# A nanobody against a cyanobacterial winged helix-turn-helix regulator

The surface this nanobody covers runs from a largely hydrophobic patch of helices, flanked by arginines, onto neighbouring strands whose backbone is open to hydrogen bonding. It belongs to a winged helix-turn-helix transcriptional regulator from Cyanophyceae.

Target sequence: MPKSSSRVRFPASYLGQLTQLLQLLSDETRLSLVLWLAQGESSVSELCAELKLPQSTVSHHLGLLRLAGLVQSRRQGRQVYYHINQVLWRRMASSFFDHLPEGEVRRLTLDRFVIQELP

Starting nanobody: EVQLVESGGGLVQPGGSLRLSCTTSTSISIFTDLGWYRQAPGKQRELVASIAALGFTGYADSMKGRFTISRDNARNTVFLEMNNLTTEDTAVYYCNAKRDTAARGITDYWGQGTQVTVSS

Backbone model:
Amino acid sequence: MPKSSSRVRFPASYLGQLTQLLQLLSDETRLSLVLWLAQGESSVSELCAELKLPQSTVSHHLGLLRLAGLVQSRRQGRQVYYHINQVLWRRMASSFFDHLPEGEVRRLTLDRFVIQELP
Amino acid sequence: EVQLVESGGGLVQPGGSLRLSCTTSTSISIFTDLGWYRQAPGKQRELVASIAALGFTGYADSMKGRFTISRDNARNTVFLEMNNLTTEDTAVYYCNAKRDTAARGITDYWGQGTQVTVSS
């Protein structure tokens, strides 16, 4: 078993980046959009129907998410589809776990809640 | 209309360092992703490093630990710090910017490239 080290410190720059991401997601509409899109790609009209919100409202929040790179748009004919930007989320997750001690499974536990690196 | 201009390339000895710069003609904040790619003769263009709008970075495995990407929004510039260079790093390095609009989806913009040559 490797020698245990002191607690890790996340770099201030990483914490700032993560904080900005969390602040963006602190809006219920934007969080709902991300959680729905995490389950699959959707058109703007489908998102409006699911969230029961006007297109202008949904498009506004999608624009904020798109500009930050949390989602990406794709045109298909007359429709615009949105999906999670997996590359950005992977980069954020990799940086997070890279700061945790080396081991078989890197994880952070909050009582019964676990954030764990996937293979 | 969107123009990317690279600078900072040149000839350097193995083990040396270089800093590349890429200045955009527009505000850098309109881009969802900025990055550096490279292409050696006879090879395909490959990702070197990228930085997202929120600042999360990504690196190709062979560059991790040697190269650092960063951005300066006030100067509309993205940088690539390259350390411990080897002859295998010899290539033309290209700046890339991605813009995502609902009307067009993702559009890639490319600079003209700057030559990096690592040779004794």

Numbering is sequential along each chain and follows no antibody scheme. All structures and outcomes here are computed, and none is confirmed by experiment.

At the start, the binder's CDR1 and CDR2 lie against the target's helices, while CDR3 reaches target R66 and the strands. Each round mutates the current lead, meaning the best design so far, beginning with the starting nanobody.

## Round 1: T32Q and D33L

With T32Q and D33L in CDR1, predicted affinity falls sharply. In the current lead, T32 rests against target L67 and D33 forms a salt bridge with target R91. The variant has no reliable placement on the target. Leucine cannot pair with arginine's charge, a plausible cause, though the longer glutamine may also contribute. Neither mutation is kept.

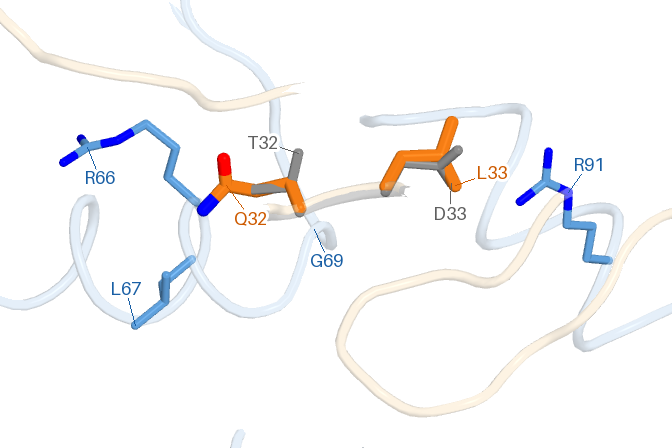
T32Q and D33L are overlaid on the earlier pose near target R66, L67, G69 and R91, with old side chains gray, new ones orange and target residues blue. The close-ups each come from a single predicted structure, whose polar contacts are dashed; a bond that most other predictions lack is treated as absent in the text.

## Round 2: I30G and G58D

Combining I30G in CDR1 with G58D in CDR2 reduces predicted binding. Binder position 30 only grazes target L67 before and after, while the new D58 forms salt bridges with target R90 and R91. These contacts do not explain the decline. Glycine may loosen CDR1, or the charge pairs may not repay the cost of shedding water. The current lead stands.

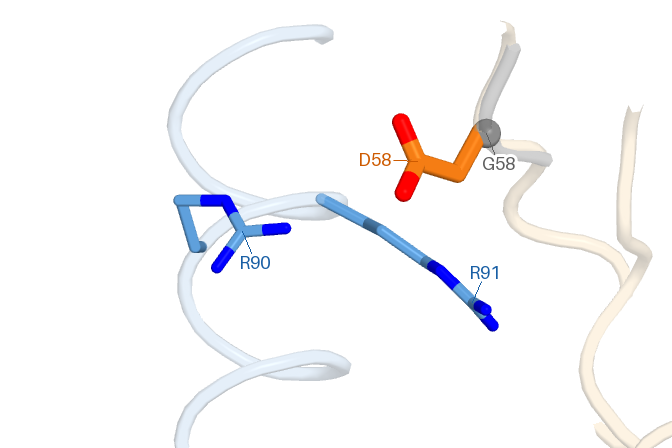
G58D is shown with target R90 and R91.

## Round 3: I30V and R104Y

I30V in CDR1 and R104Y in CDR3 are together predicted to be harmless, with no clear gain. Valine brushes target L67 as isoleucine does, and neither residue at binder position 104 holds a lasting contact. Their peripheral locations probably explain the tolerance. The pair is not carried forward.

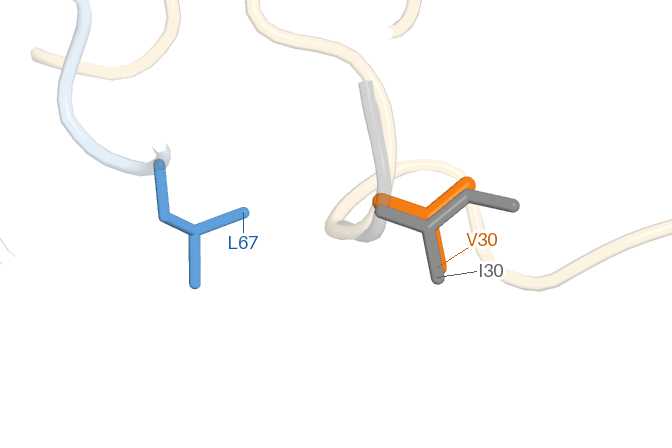
I30V appears beside target L67.

## Round 4: A103Y, G105R and I106R

Predicted binding is greatly reduced by A103Y, G105R and I106R in CDR3. In the current lead, the A103 backbone hydrogen-bonds to target R75, G105 skims target S73, and I106 leans on target Q72. The variant cannot be placed with confidence and is dropped. Added bulk and positive charge near the target's arginines may both be responsible.

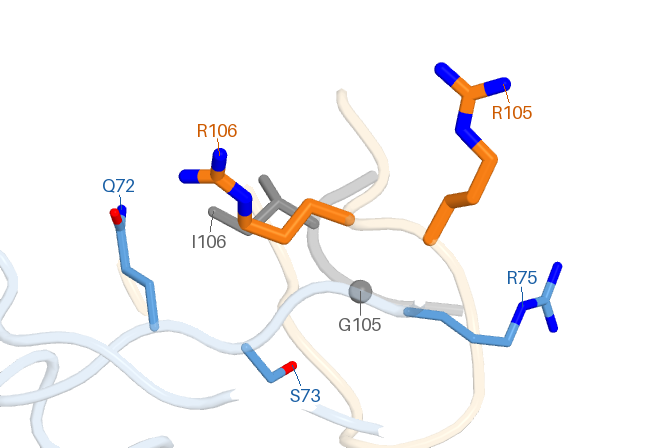
I106R and G105R are drawn with target Q72, S73 and R75.

## Round 5: L54I and D100E

L54I in CDR2 with D100E in CDR3 is predicted to be harmful. Isoleucine keeps leucine's contacts with target L21 and A68. Glutamate still bonds to the backbone of target S73, but loses aspartate's salt bridge to target R66 and its other hydrogen bonds to both residues.

Elsewhere, binder F56 trades target L21 for S95, binder A52 gains target L88, and binder I106 loses target Q72. The longer acid may fit the polar site poorly, although its effect is not isolated. Both mutations are left behind.

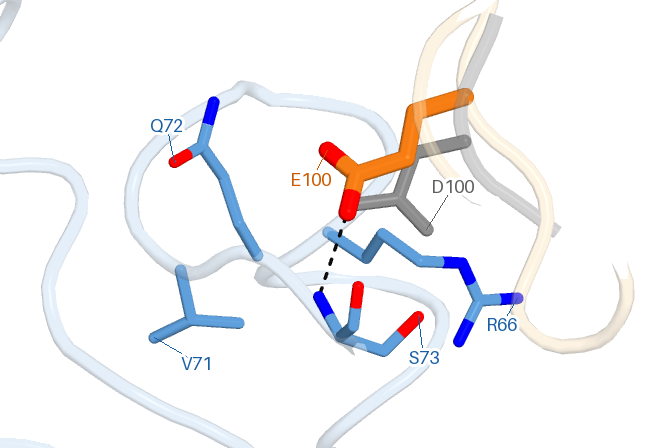
D100E is shown among target R66, V71, Q72 and S73.

## Round 6: D33K and T101Q

After D33K in CDR1 and T101Q in CDR3, predicted affinity falls steeply. The current lead pairs D33 with target R91 and bonds the T101 backbone to target S73, whereas the variant has no dependable pose. Lysine would turn attraction to the arginine into repulsion, and glutamine might also disturb CDR3. The current lead is retained.

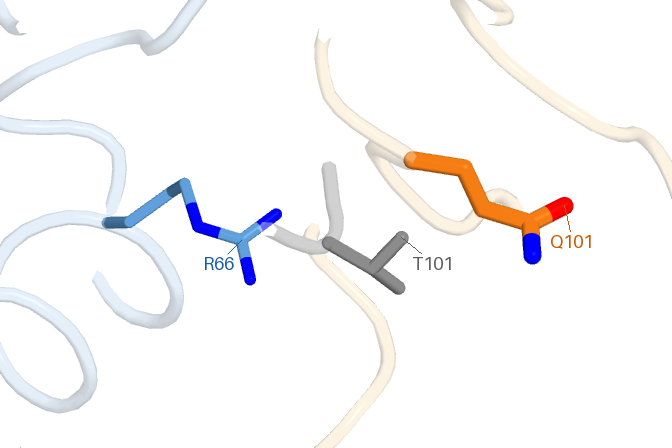
T101Q appears with target R66.

## Round 7: I30L, D33H and I51E

I30L and D33H in CDR1, joined by I51E in CDR2, are predicted to be very harmful. Binder I30 and I51 make only glancing contacts in the current lead, and the variant's binding geometry is uncertain. Histidine removes the negative charge facing target R91, while glutamate replaces a hydrophobic residue that usually supports the nanobody fold. Either could matter, and nothing is kept.

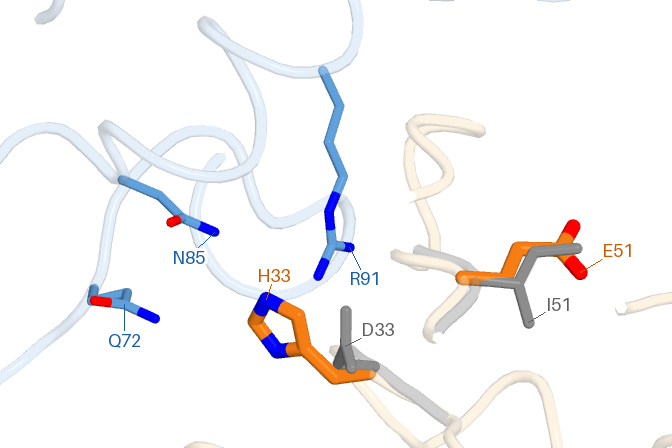
D33H and I51E are laid onto the earlier pose with target Q72, N85 and R91.

## Round 8: G55F and G105L

G55F in CDR2 and G105L in CDR3 strongly reduce predicted binding. Beforehand, the binder's G55 backbone hydrogen-bonds to target Q17 and its G105 lightly meets target S73. Afterwards, no convincing pose emerges. Glycine permits turns and close approaches that larger residues resist, so either loop may be distorted. Both glycines stay.

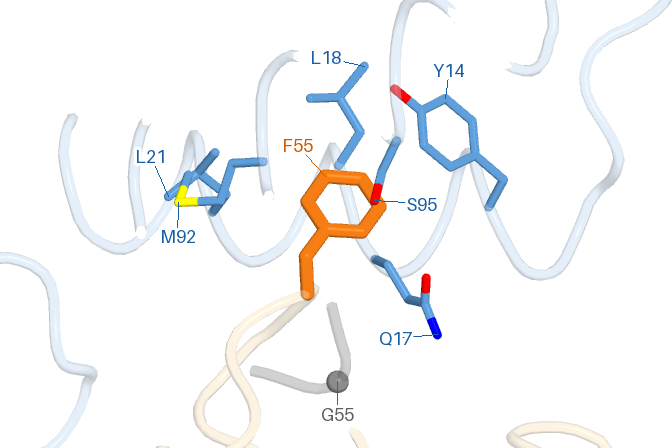
G55F is drawn with target Y14, Q17, L18, L21, M92 and S95.

## Round 9: T32D and F56I

Predicted affinity falls a long way with T32D in CDR1 and F56I in CDR2. In the current lead, T32 touches target L67 and F56 nestles among target Y14, Q17, L21 and M92. The variant's contacts cannot be trusted. A charge beside leucine and a smaller side chain on the helical patch are both plausible liabilities. The pair is discarded.

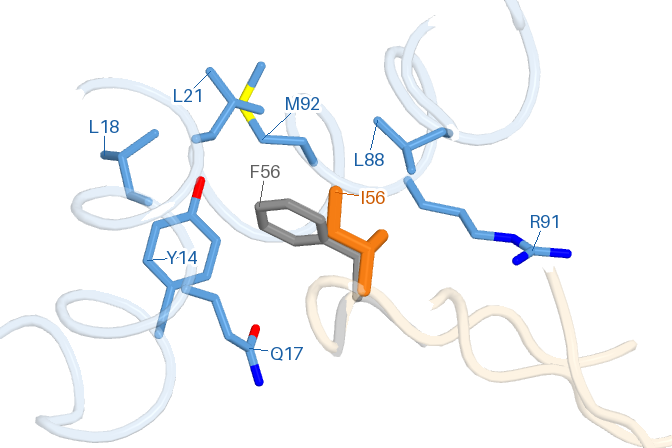
F56I is overlaid on the earlier pose among target Y14, Q17, L18, L21, L88, R91 and M92.

## Round 10: I30V, A53T and D100Q

With I30V, A53T and D100Q, one in each CDR, predicted binding is much reduced. The variant lacks a reliable pose and is set aside. Since I30V is tolerated in round 3, suspicion rests on the others. Threonine adds a polar branch where binder A53 meets target A68, and glutamine removes the charge that pairs binder D100 with target R66.

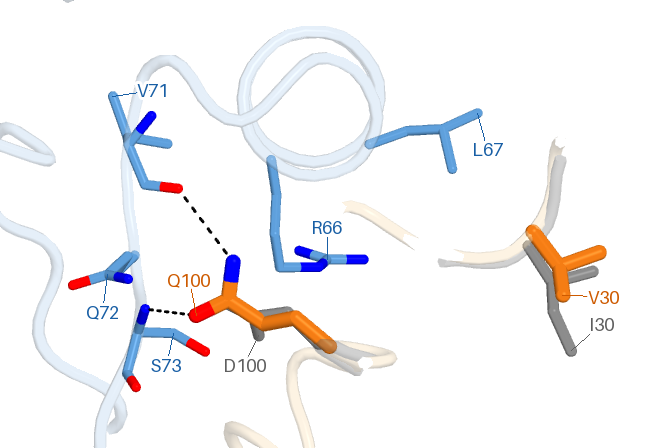
D100Q and I30V are shown with target R66, L67, V71, Q72 and S73.

## Round 11: S29N, D100Y and I106T

S29N in CDR1, with D100Y and I106T in CDR3, is predicted to be severely harmful. In the current lead, S29 hardly reaches target L67, D100 bonds to target R66 and S73, and I106 lies against target Q72. The variant's position is unresolved. Tyrosine seems unlikely to reproduce aspartate's compact network, and threonine offers less hydrophobic surface than isoleucine. None is adopted.

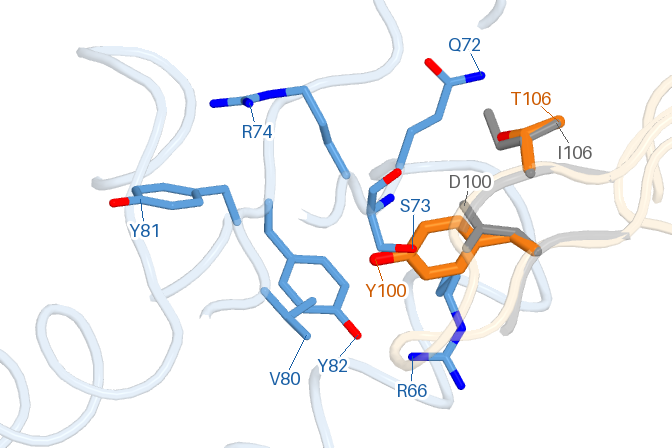
D100Y and I106T are placed on the earlier pose near target residues including R66, Q72, S73 and Y82.

## Round 12: F31Y and A53F

With F31Y in CDR1 and A53F in CDR2, predicted affinity rises. Binder F53 spans target L67 and A68, where alanine reaches only A68. Binder Y31 just brushes target L67, whereas phenylalanine has no stable contact.

Binder T32 also gains hydrogen bonds to the backbone of target R66, L67 and G69, while binder D100 and T101 each lose one to target S73. Broader hydrophobic coverage and a reseated CDR1 may explain the gain, but the mutations' effects cannot be separated. This variant becomes the current lead.

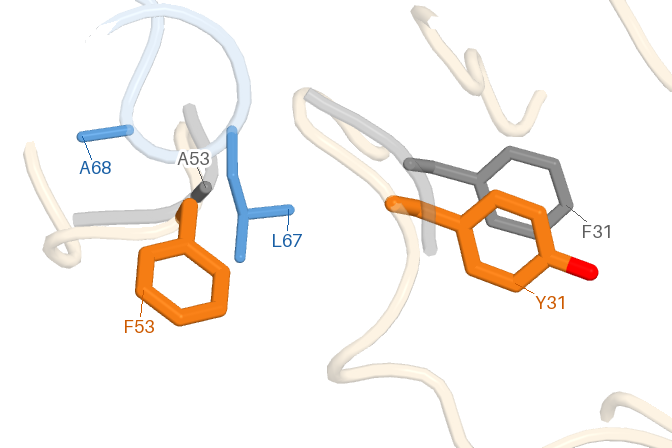
A53F and F31Y appear beside target L67 and A68.

## Round 13: I30S and T32S

The CDR1 mutations I30S and T32S reduce predicted binding. Binder position 30 remains marginal to the interface. Binder S32 loses threonine's packing against target L67 and its bonds to the target backbone, although binder T101 regains its bond to target S73. The decline may reflect those losses, a loop less well supported without isoleucine, or both. The round 12 design remains the current lead.

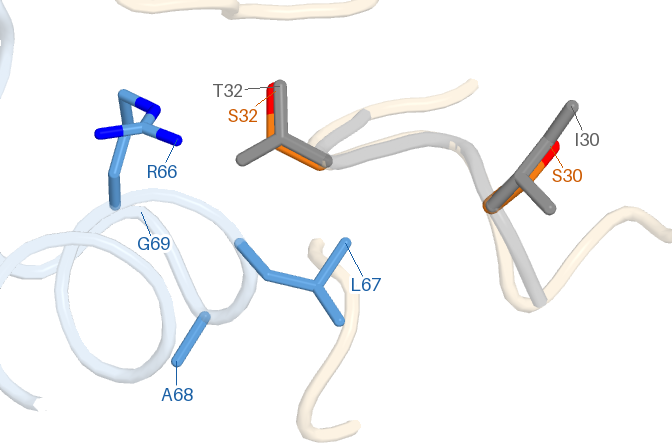
T32S and I30S are drawn with target R66, L67, A68 and G69.

## Round 14: I30Y, F56E and T57D

I30Y in CDR1, plus F56E and T57D in CDR2, makes predicted affinity fall sharply. Binder I30 and T57 scarcely engage the target in the current lead, but its F56 sits against target Q17, L21 and M92. The variant finds no credible placement and is dropped. Putting a carboxylate on that largely nonpolar patch is the likeliest problem, though it is not tested alone.

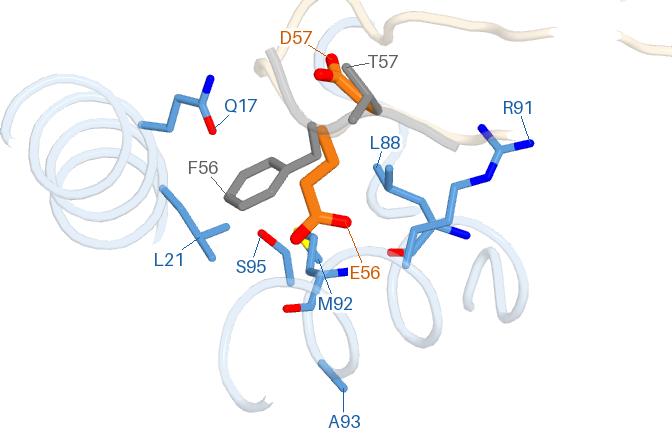
F56E and T57D are overlaid on the earlier pose near target residues including Q17, L21, R91 and M92.

## Round 15: Y31W, A52M and A103G

Predicted binding is essentially unchanged by Y31W, A52M and A103G, spread over the three CDRs. Binder W31 still only grazes target L67, binder M52 extends alanine's contact with target L88 to R91, and the binder's G103 backbone bonds to target R75. Binder F56 gains target L88 and binder D100 recovers its bond to the target S73 backbone, but binder T32 loses its hydrogen bonds. Gains and losses may cancel, and the current lead stays.

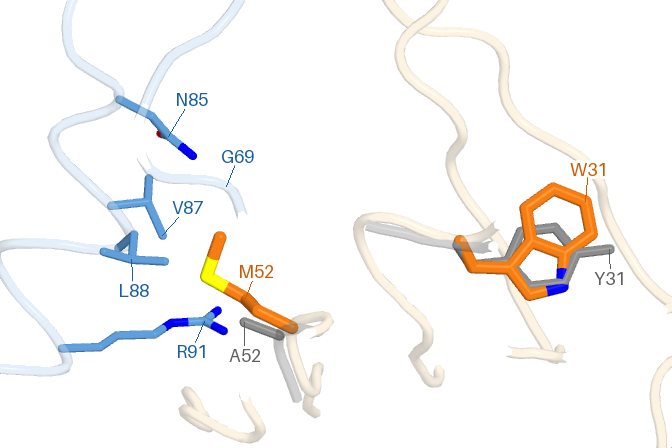
A52M and Y31W are shown with target G69, N85, V87, L88 and R91.

## Round 16: F56W, A102P and I106V

F56W in CDR2, with A102P and I106V in CDR3, improves predicted binding. Tryptophan keeps phenylalanine's contacts with target Q17, L21 and M92 and adds Y14, L18, L88 and S95. Binder P102 settles against target R66 and V80, and binder V106 against target Q72, where their predecessors make only faint contact.

Binder D100 and T101 regain their lost bonds to target S73, while binder L54 releases target L21. The larger ring probably fills the helical patch better, and proline may steady CDR3, but the credit belongs to the set. All three enter the current lead.

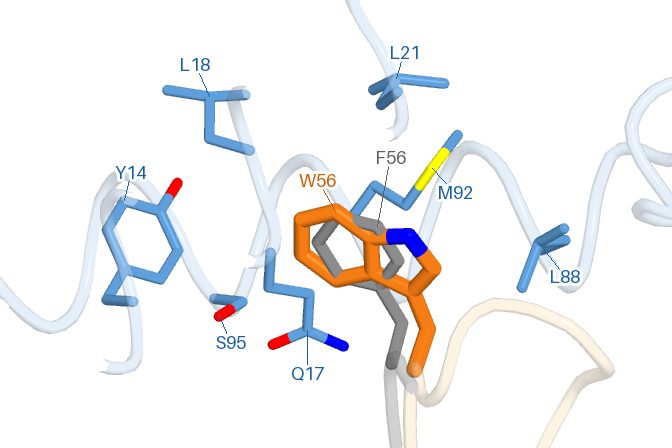
F56W is drawn among target Y14, Q17, L18, L21, L88, M92 and S95.

## Round 17: T32S and F53Y

T32S in CDR1 and F53Y in CDR2 are jointly predicted to be helpful. Binder S32 keeps contact with target L67 but gives up threonine's bonds to the target backbone, and binder Y53 covers target L67 and A68 as phenylalanine does. The contacts do not account for the gain. T32S also features in the decline of round 13, so the partner mutation or the surrounding design appears to matter. Both mutations are kept.

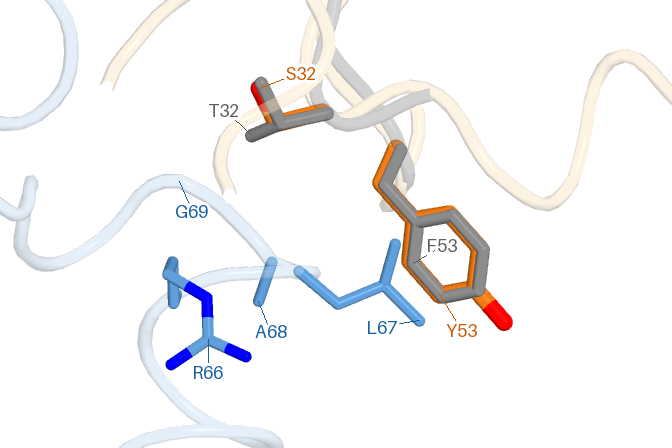
T32S and F53Y appear with target R66, L67, A68 and G69.

## The final design

The round 17 variant is the best overall, with predicted binding greatly improved over the start. It carries F31Y, T32S, A53Y, F56W, A102P and I106V.

Final nanobody: EVQLVESGGGLVQPGGSLRLSCTTSTSISIYSDLGWYRQAPGKQRELVASIAYLGWTGYADSMKGRFTISRDNARNTVFLEMNNLTTEDTAVYYCNAKRDTPARGVTDYWGQGTQVTVSS

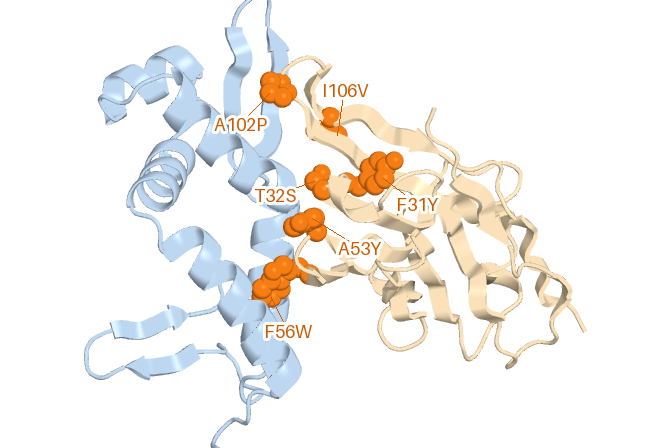
The whole final complex shows the target in pale blue and the binder in pale orange, with side chains that differ from the start as orange spheres.

## What this target wants from a binder

Every round changes several residues, so preferences at single positions are inferences. On the helices, the predictions favor a large aromatic at binder position 56, filling the patch around target L21, L88 and M92, and another at binder position 53, covering target L67 and A68. A small hydroxyl-bearing residue suits binder position 32, although its hydrogen bonds appear dispensable.

They also favor two binder aspartates: D33 facing target R91, and D100 linking target R66 and S73. Along the strands, the preferred CDR3 combines backbone hydrogen bonding with compact nonpolar residues, proline at 102 and valine at 106.

The predictions disfavor designs that replace either aspartate, even with glutamate at 100, shrink or charge binder position 56, or put glutamine or aspartate at 32. They likewise argue against bulky replacements for binder G55 and G105, and against extra positive charge in CDR3 beside the target's arginines.